Biochemist: The target is a bacterial outer membrane lipoprotein BamD-like domain-containing protein.

Target sequence: MSLSIEPIHPAAVQVPPKKEQPRDESKEHLLAGQRLLSMGQYDASVKEYLRVLSIAPNKPPGDEASFAIGLIYAYPKYSKKDHSKAVSSLTRIIKDYPHSNWSGHAKILLDLIQDNERLRRISAEATHENEKLKNMIEQSKKVDLEIEEKKREKAR

Starting nanobody, numbered sequentially along the chain: QVQLVESGGSLVQPGGSLRLSCAASGRTVDIISMGWFRQAPGKEREFVAAIRNFDGDTNYADSAKGRFTLSRDNTKNTVYLQMNSLKPDDTAVYYCAATDDLDPLTEPSDYDYWGQGTQVTVSS

Modelled complex:
Amino acid sequence: MSLSIEPIHPAAVQVPPKKEQPRDESKEHLLAGQRLLSMGQYDASVKEYLRVLSIAPNKPPGDEASFAIGLIYAYPKYSKKDHSKAVSSLTRIIKDYPHSNWSGHAKILLDLIQDNERLRRISAEATHENEKLKNMIEQSKKVDLEIEEKKREKAR
Amino acid sequence: QVQLVESGGSLVQPGGSLRLSCAASGRTVDIISMGWFRQAPGKEREFVAAIRNFDGDTNYADSAKGRFTLSRDNTKNTVYLQMNSLKPDDTAVYYCAATDDLDPLTEPSDYDYWGQGTQVTVSS
Repeated sequence: MSLSIEPIHPAAVQVPPKKEQPRDESKEHLLAGQRLLSMGQYDASVKEYLRVLSIAPNKPPGDEASFAIGLIYAYPKYSKKDHSKAVSSLTRIIKDYPHSNWSGHAKILLDLIQDNERLRRISAEATHENEKLKNMIEQSKKVDLEIEEKKREKAR
Repeated sequence: QVQLVESGGSLVQPGGSLRLSCAASGRTVDIISMGWFRQAPGKEREFVAAIRNFDGDTNYADSAKGRFTLSRDNTKNTVYLQMNSLKPDDTAVYYCAATDDLDPLTEPSDYDYWGQGTQVTVSS
């Protein structure tokens, strides 16, 4: 058995510290926002997308971030859902990124949100009218019963 | 870290106007909302107005509504408080504040970063 052992040089064994490399910080926050959204952590997801906008307020991936923010605020299961914030975020894409594919997606989603709101109002009006009619029928029945009771009292 | 520097505080007559600025520097990606608070002599620091960056969602104290306008220049990381129809009751040190919270909140404890303050004095 032939072993050739040389002394380990302390400097040669030392692991150099990792140097910080340039990062695409906007892409990191975009991906974090996407992951948080998929996990249903909507507040945290919106924060990450807002950080994308802080880095890239008027260029990609700010368009995608703005769309995601609008989508999250429109989502019925988000506890902080907000129609005005959803519309505002999506409208910003159309104004600030007219040639982005996300502008096309924003237009479609805005139309869906507006149509949903219109249908919700129609449904609420129908429900209110049904309750009015039910009350009118109940009042009419009450008056009829009172008239019949008075008639029976006179016959006696 | 984040540093906030206020400017624009001055002596003005009742009915006058003044524009306050707050410039943010450092790691501004950590800021989601910015706002203004004020503290008059012998009183607690109170909310004036706050704005969420980029989408402009704003919240105003009742005393500020209709007279004060908060706006933001996203390219300069600067918020502005335009104060019109100033009253002696508006005399205070005005503080800029910032937080990573989604909402333009109204309590001083909700804010992580603070400026040094700028004096506004409204007197005849």

Structural biologist: Every structure and binding effect here is a computed prediction, and nothing has been measured.

Biochemist: What is your verdict on D103Q in the nanobody: a help, a hindrance or neither?

Structural biologist: A predicted hindrance. D103, in CDR3, forms salt bridges with the target's K80 and K85, and the mutant has no reliable docked pose. Glutamine can hydrogen-bond but has no charge, so those lysines probably favor an acidic partner. The starting design remains the running best.

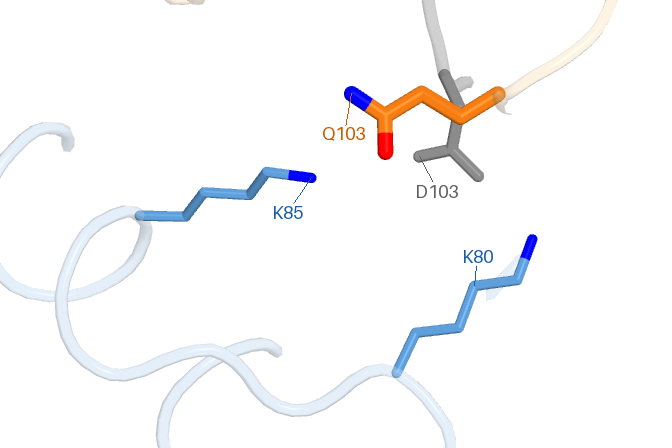
D103Q overlaid on the earlier pose near K80 and K85, with the old side chain gray, the new one orange and target residues blue. Only one of the repeated predictions is pictured each time, with dashes for its possible hydrogen bonds; the text counts only contacts that most of the models share.

Biochemist: Should I prioritize V29A when choosing binders to make?

Structural biologist: There's no particular reason to, as predicted binding is about unchanged. V29, in CDR1, rests against the target's R51 and I55, while alanine reaches only I55. Elsewhere, new hydrogen bonds to target S54 may offset losses such as D103's bridge to K85. Valine stays.

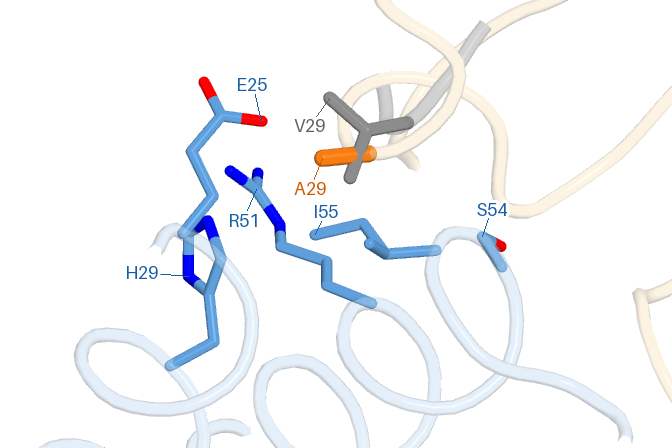
V29A with target residues E25, H29, R51, S54 and I55.

Biochemist: Evaluate the effect of D55S on affinity.

Structural biologist: Predicted affinity decreases. D55, in CDR2, only grazes the target's S88 and R92, yet with serine the complex cannot be placed with confidence. Such faint contacts don't explain the drop. The replacement is discarded.

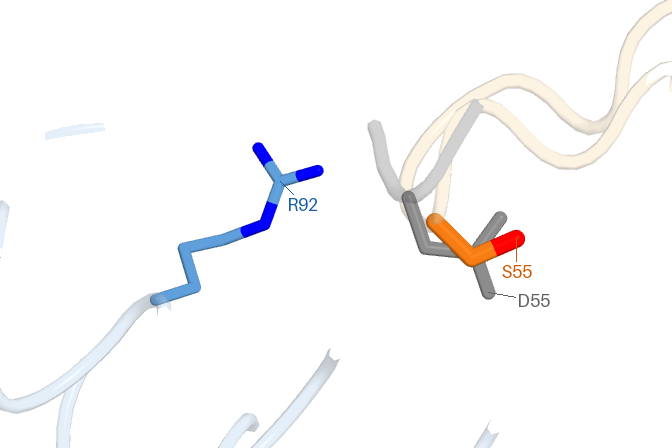
D55S overlaid on the earlier pose near target R92.

Biochemist: Does R27N improve complementarity at the interface?

Structural biologist: No, modelled binding stays about level. R27, in CDR1, pairs with the target's E25, whereas asparagine makes no lasting contact. That salt bridge seems dispensable, but removing it gains nothing, so arginine stays.

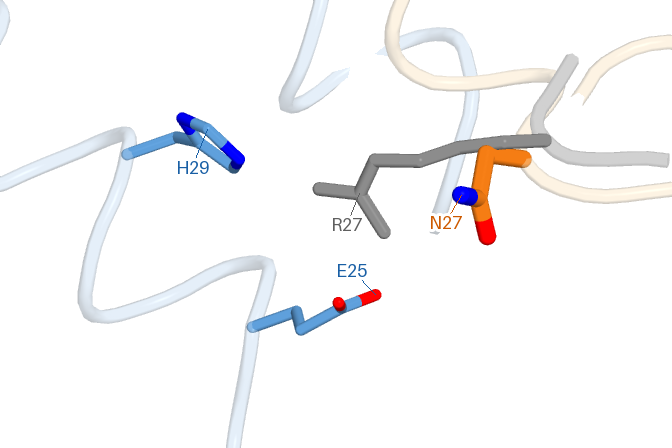
R27N with target residues E25 and H29.

Biochemist: Does L102G tend to improve or spoil binding?

Structural biologist: It is predicted to spoil it. L102, in CDR3, nestles against D43, V46 and K47 on a target helix, and the mutant finds no dependable pose. Glycine removes the hydrophobic side chain and makes the loop more flexible, and either could be costly. We keep leucine.

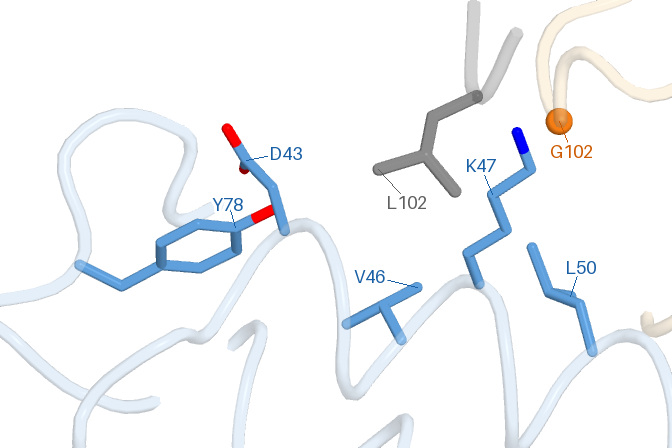
L102G with target residues D43, V46, K47, L50 and Y78.

Biochemist: Would F54Y hurt the nanobody's grip?

Structural biologist: No, it is expected to improve it. F54, in CDR2, lies against the target's L53, S54 and P57, with a backbone hydrogen bond to R92. Tyrosine loses the P57 and R92 contacts in this model, but keeps the other packing and hydrogen-bonds to S54. An aromatic ring with a polar tip plausibly suits this partly oily, partly polar surface. This mutant becomes the running best.

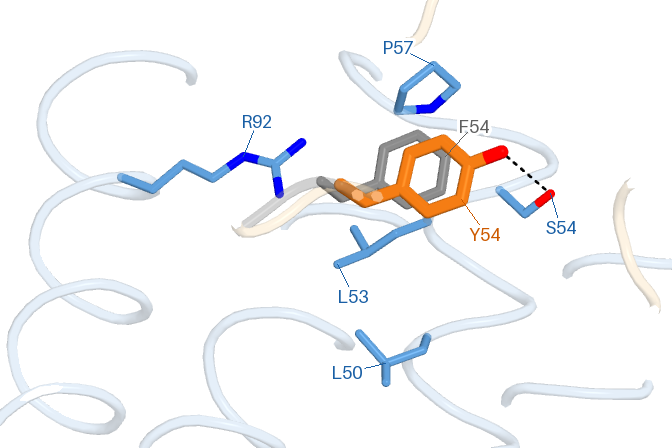
F54Y with target residues L50, L53, S54, P57 and R92.

Biochemist: On that background, is V29L a help or a hindrance?

Structural biologist: Neither, by prediction. Leucine still touches the target's I55 and swaps valine's packing on R51 for a backbone hydrogen bond. The binder also loses R27's and D100's salt bridges and I32's contact with target L50. With alanine and leucine both tolerated, position 29 appears permissive about size. The running best is unchanged.

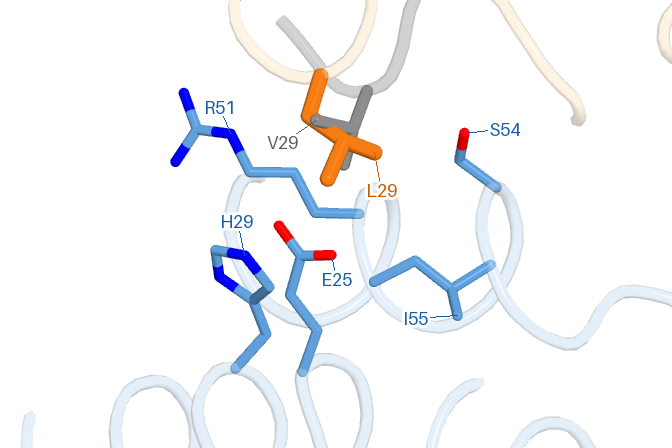
V29L with target residues E25, H29, R51, S54 and I55.

Biochemist: Should I prioritize D100E+D103S?

Structural biologist: No, predicted binding falls sharply. In CDR3, D100 has a salt bridge to the target's R51 and a backbone hydrogen bond to K47, while D103 engages K80 and K85. The mutant has no trustworthy pose. Losing the charge at 103 would fit the D103Q result, but the longer acid at 100 may contribute too. Both aspartates stay.

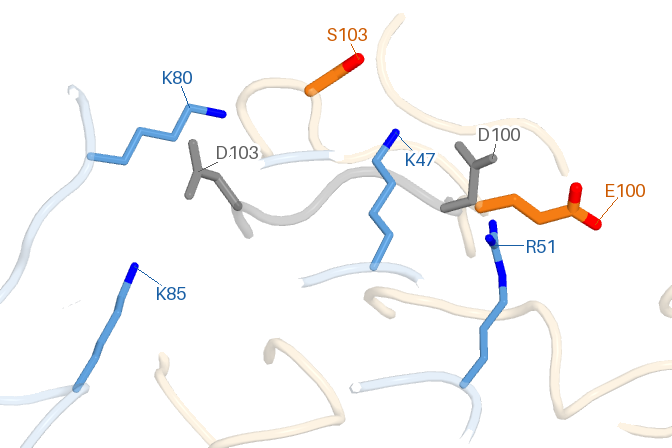
D100E+D103S overlaid on the earlier pose near target K47, R51, K80 and K85.

Biochemist: How does Y54R+L102R affect affinity?

Structural biologist: Computed affinity drops steeply. Y54 sits on the target's L53 and S54, and L102 on D43, V46 and K47, but with two arginines no convincing complex emerges. Putting positive charges at packing sites on a surface rich in lysine and arginine is probably unfavorable, though I can't apportion the blame. Neither is kept.

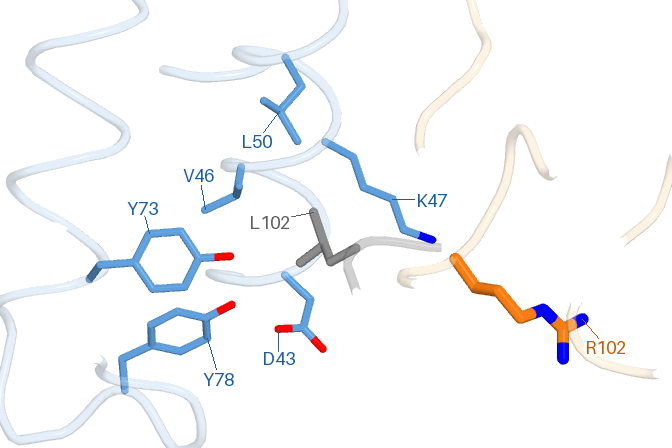
L102R overlaid on the earlier pose near target D43, V46, K47, L50, Y73 and Y78.

Biochemist: Does L102V give a better fit?

Structural biologist: No, binding worsens in the prediction, and the pose becomes uncertain. Valine is hydrophobic but shorter, and branches nearer the backbone, so it may not reach the target's D43, V46 and K47 as leucine does. Hydrophobicity alone seems insufficient, and leucine stays.

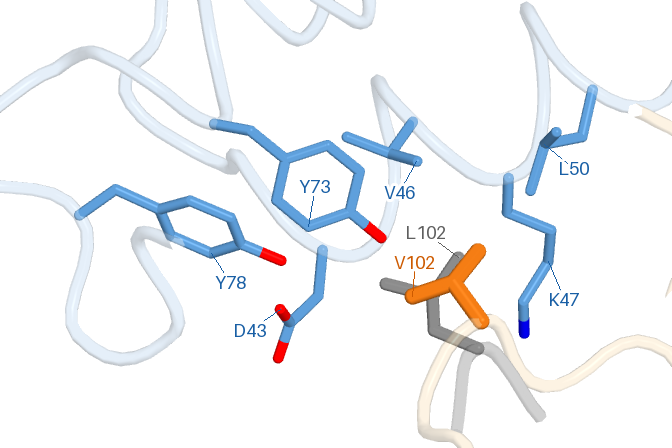
L102V with target residues D43, V46, K47, L50, Y73 and Y78.

Biochemist: Tell me whether R52E+Y111D improves or spoils binding.

Structural biologist: It improves predicted binding greatly. R52, in CDR2, packs against the target's L50 and Y73 and hydrogen-bonds to Y73, but sits close to the like-charged K85. Glutamate gives up those contacts and just brushes K85. Position 111, in CDR3, has no stable target contact before or after.

Elsewhere, the binder's D30 gains a salt bridge to target R51, V29 shifts from R51 to S54, and D57 loses its hold on K85. Relieved repulsion and a more negative binder could both suit this basic surface, but neither replacement is tested alone. Both enter the running best.

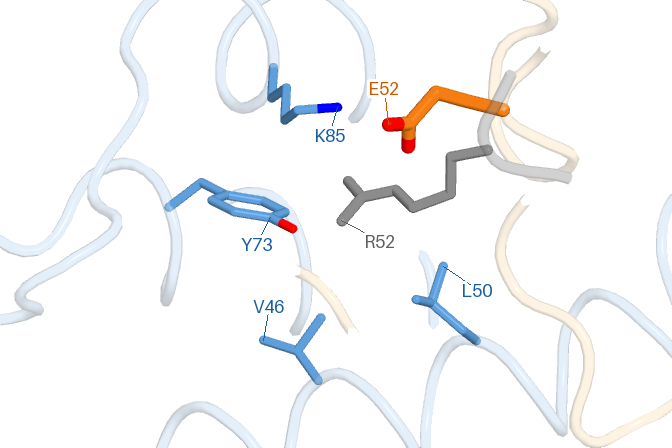
R52E with target residues V46, L50, Y73 and K85.

Biochemist: Would D30F weaken the grip?

Structural biologist: Yes, it is predicted to. In CDR1, D30's salt bridge to the target's R51 becomes simple packing by phenylalanine, and R27 loses its pairing with target E25. A ring is apparently a poor substitute for a complementary charge here, so aspartate stays.

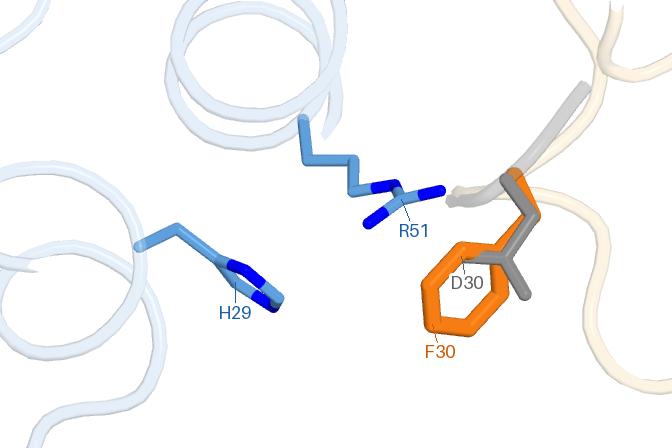
D30F with target residues H29 and R51.

Biochemist: What is your verdict on R27E+L102F?

Structural biologist: A large predicted hindrance, with no credible pose. R27 here bridges to the target's E25 and hydrogen-bonds to H29, though it lies near the positive R51. Glutamate might ease that repulsion but would face the acidic E25. Phenylalanine may be too bulky for leucine's place against target D43, V46 and K47. Either could be responsible, and both are dropped.

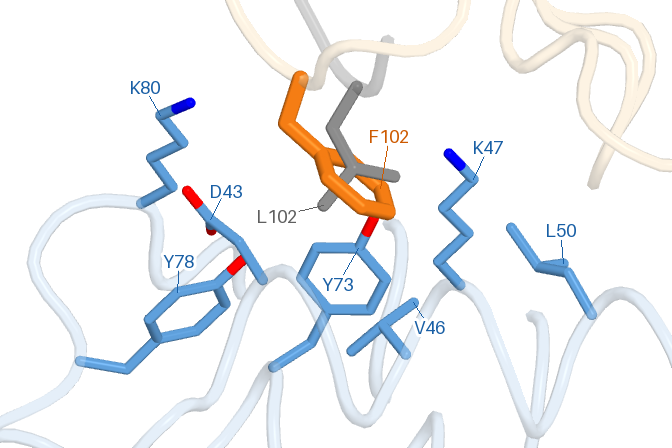
L102F with target residues D43, V46, K47, L50, Y73, Y78 and K80.

Biochemist: Is D30L+I32L worth prioritizing?

Structural biologist: No, expected binding falls. Leucine at 30 trades the salt bridge with target R51 for packing on L50 and R51. Leucine at 32, also in CDR1, touches target K47 and L50 just as isoleucine does. The binder's R27, V29 and Y54 also lose contacts. The result echoes D30F and suggests the charge matters, although I32L may share the cost. The running best stands.

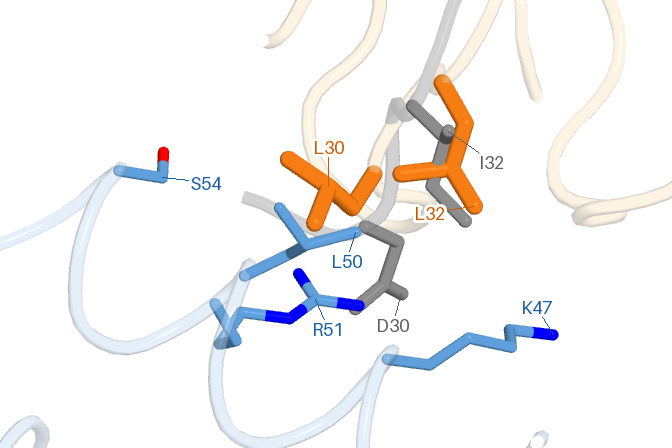
D30L+I32L with target residues K47, L50, R51 and S54.

Biochemist: What does D55F do to affinity?

Structural biologist: Predicted affinity increases. D55 has no persistent contact in the running best, whereas phenylalanine packs against the target's Y73 and K85, and neighboring Y54 gains a hydrogen bond to target S66. The ring probably covers aromatic surface and lysine's hydrocarbon stem, which neither aspartate nor serine could do well. The replacement is kept.

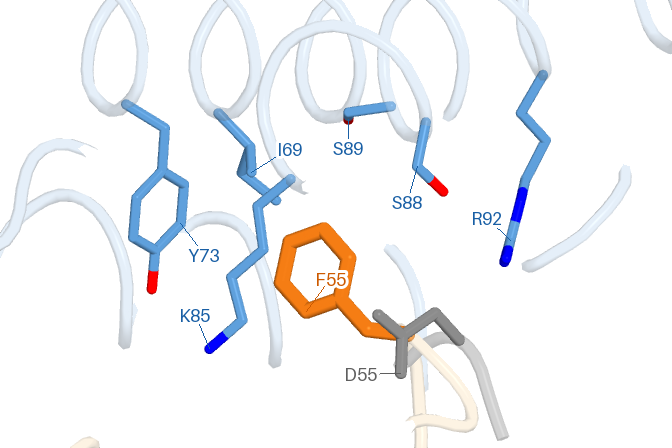
D55F with target residues I69, Y73, K85, S88, S89 and R92.

Biochemist: Which design is best overall?

Structural biologist: The one carrying R52E+F54Y+D55F+Y111D. It has a confidently modelled interface and is predicted to bind far better than the start.

Its sequence is: QVQLVESGGSLVQPGGSLRLSCAASGRTVDIISMGWFRQAPGKEREFVAAIENYFGDTNYADSAKGRFTLSRDNTKNTVYLQMNSLKPDDTAVYYCAATDDLDPLTEPSDDDYWGQGTQVTVSS

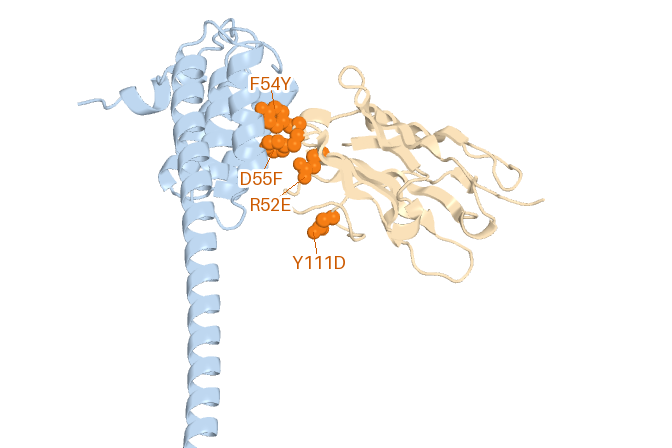
The whole final complex, with the target pale blue, the binder pale orange and side chains that differ from the start as orange spheres.

Biochemist: So what does this target want from a binder?

Structural biologist: The predictions favor acids facing its basic residues: binder D30 against R51, D103 against K80, and E52, which bridges to K85 in the final model but was introduced only alongside D111. They favor aromatics in CDR2, with Y54 packing on target L50, L53 and R92 and hydrogen-bonding to S66 and S89, and F55 covering Y73 and K85. Binder position 102 prefers leucine against target D43, V46 and K47, while 29 is forgiving and 27 tolerates asparagine.

They argue against neutralizing the binder's D30 or D103, shrinking L102 or putting serine at 55. Bulkier residues at 102 and added positive charge also look risky, though that evidence comes from paired replacements.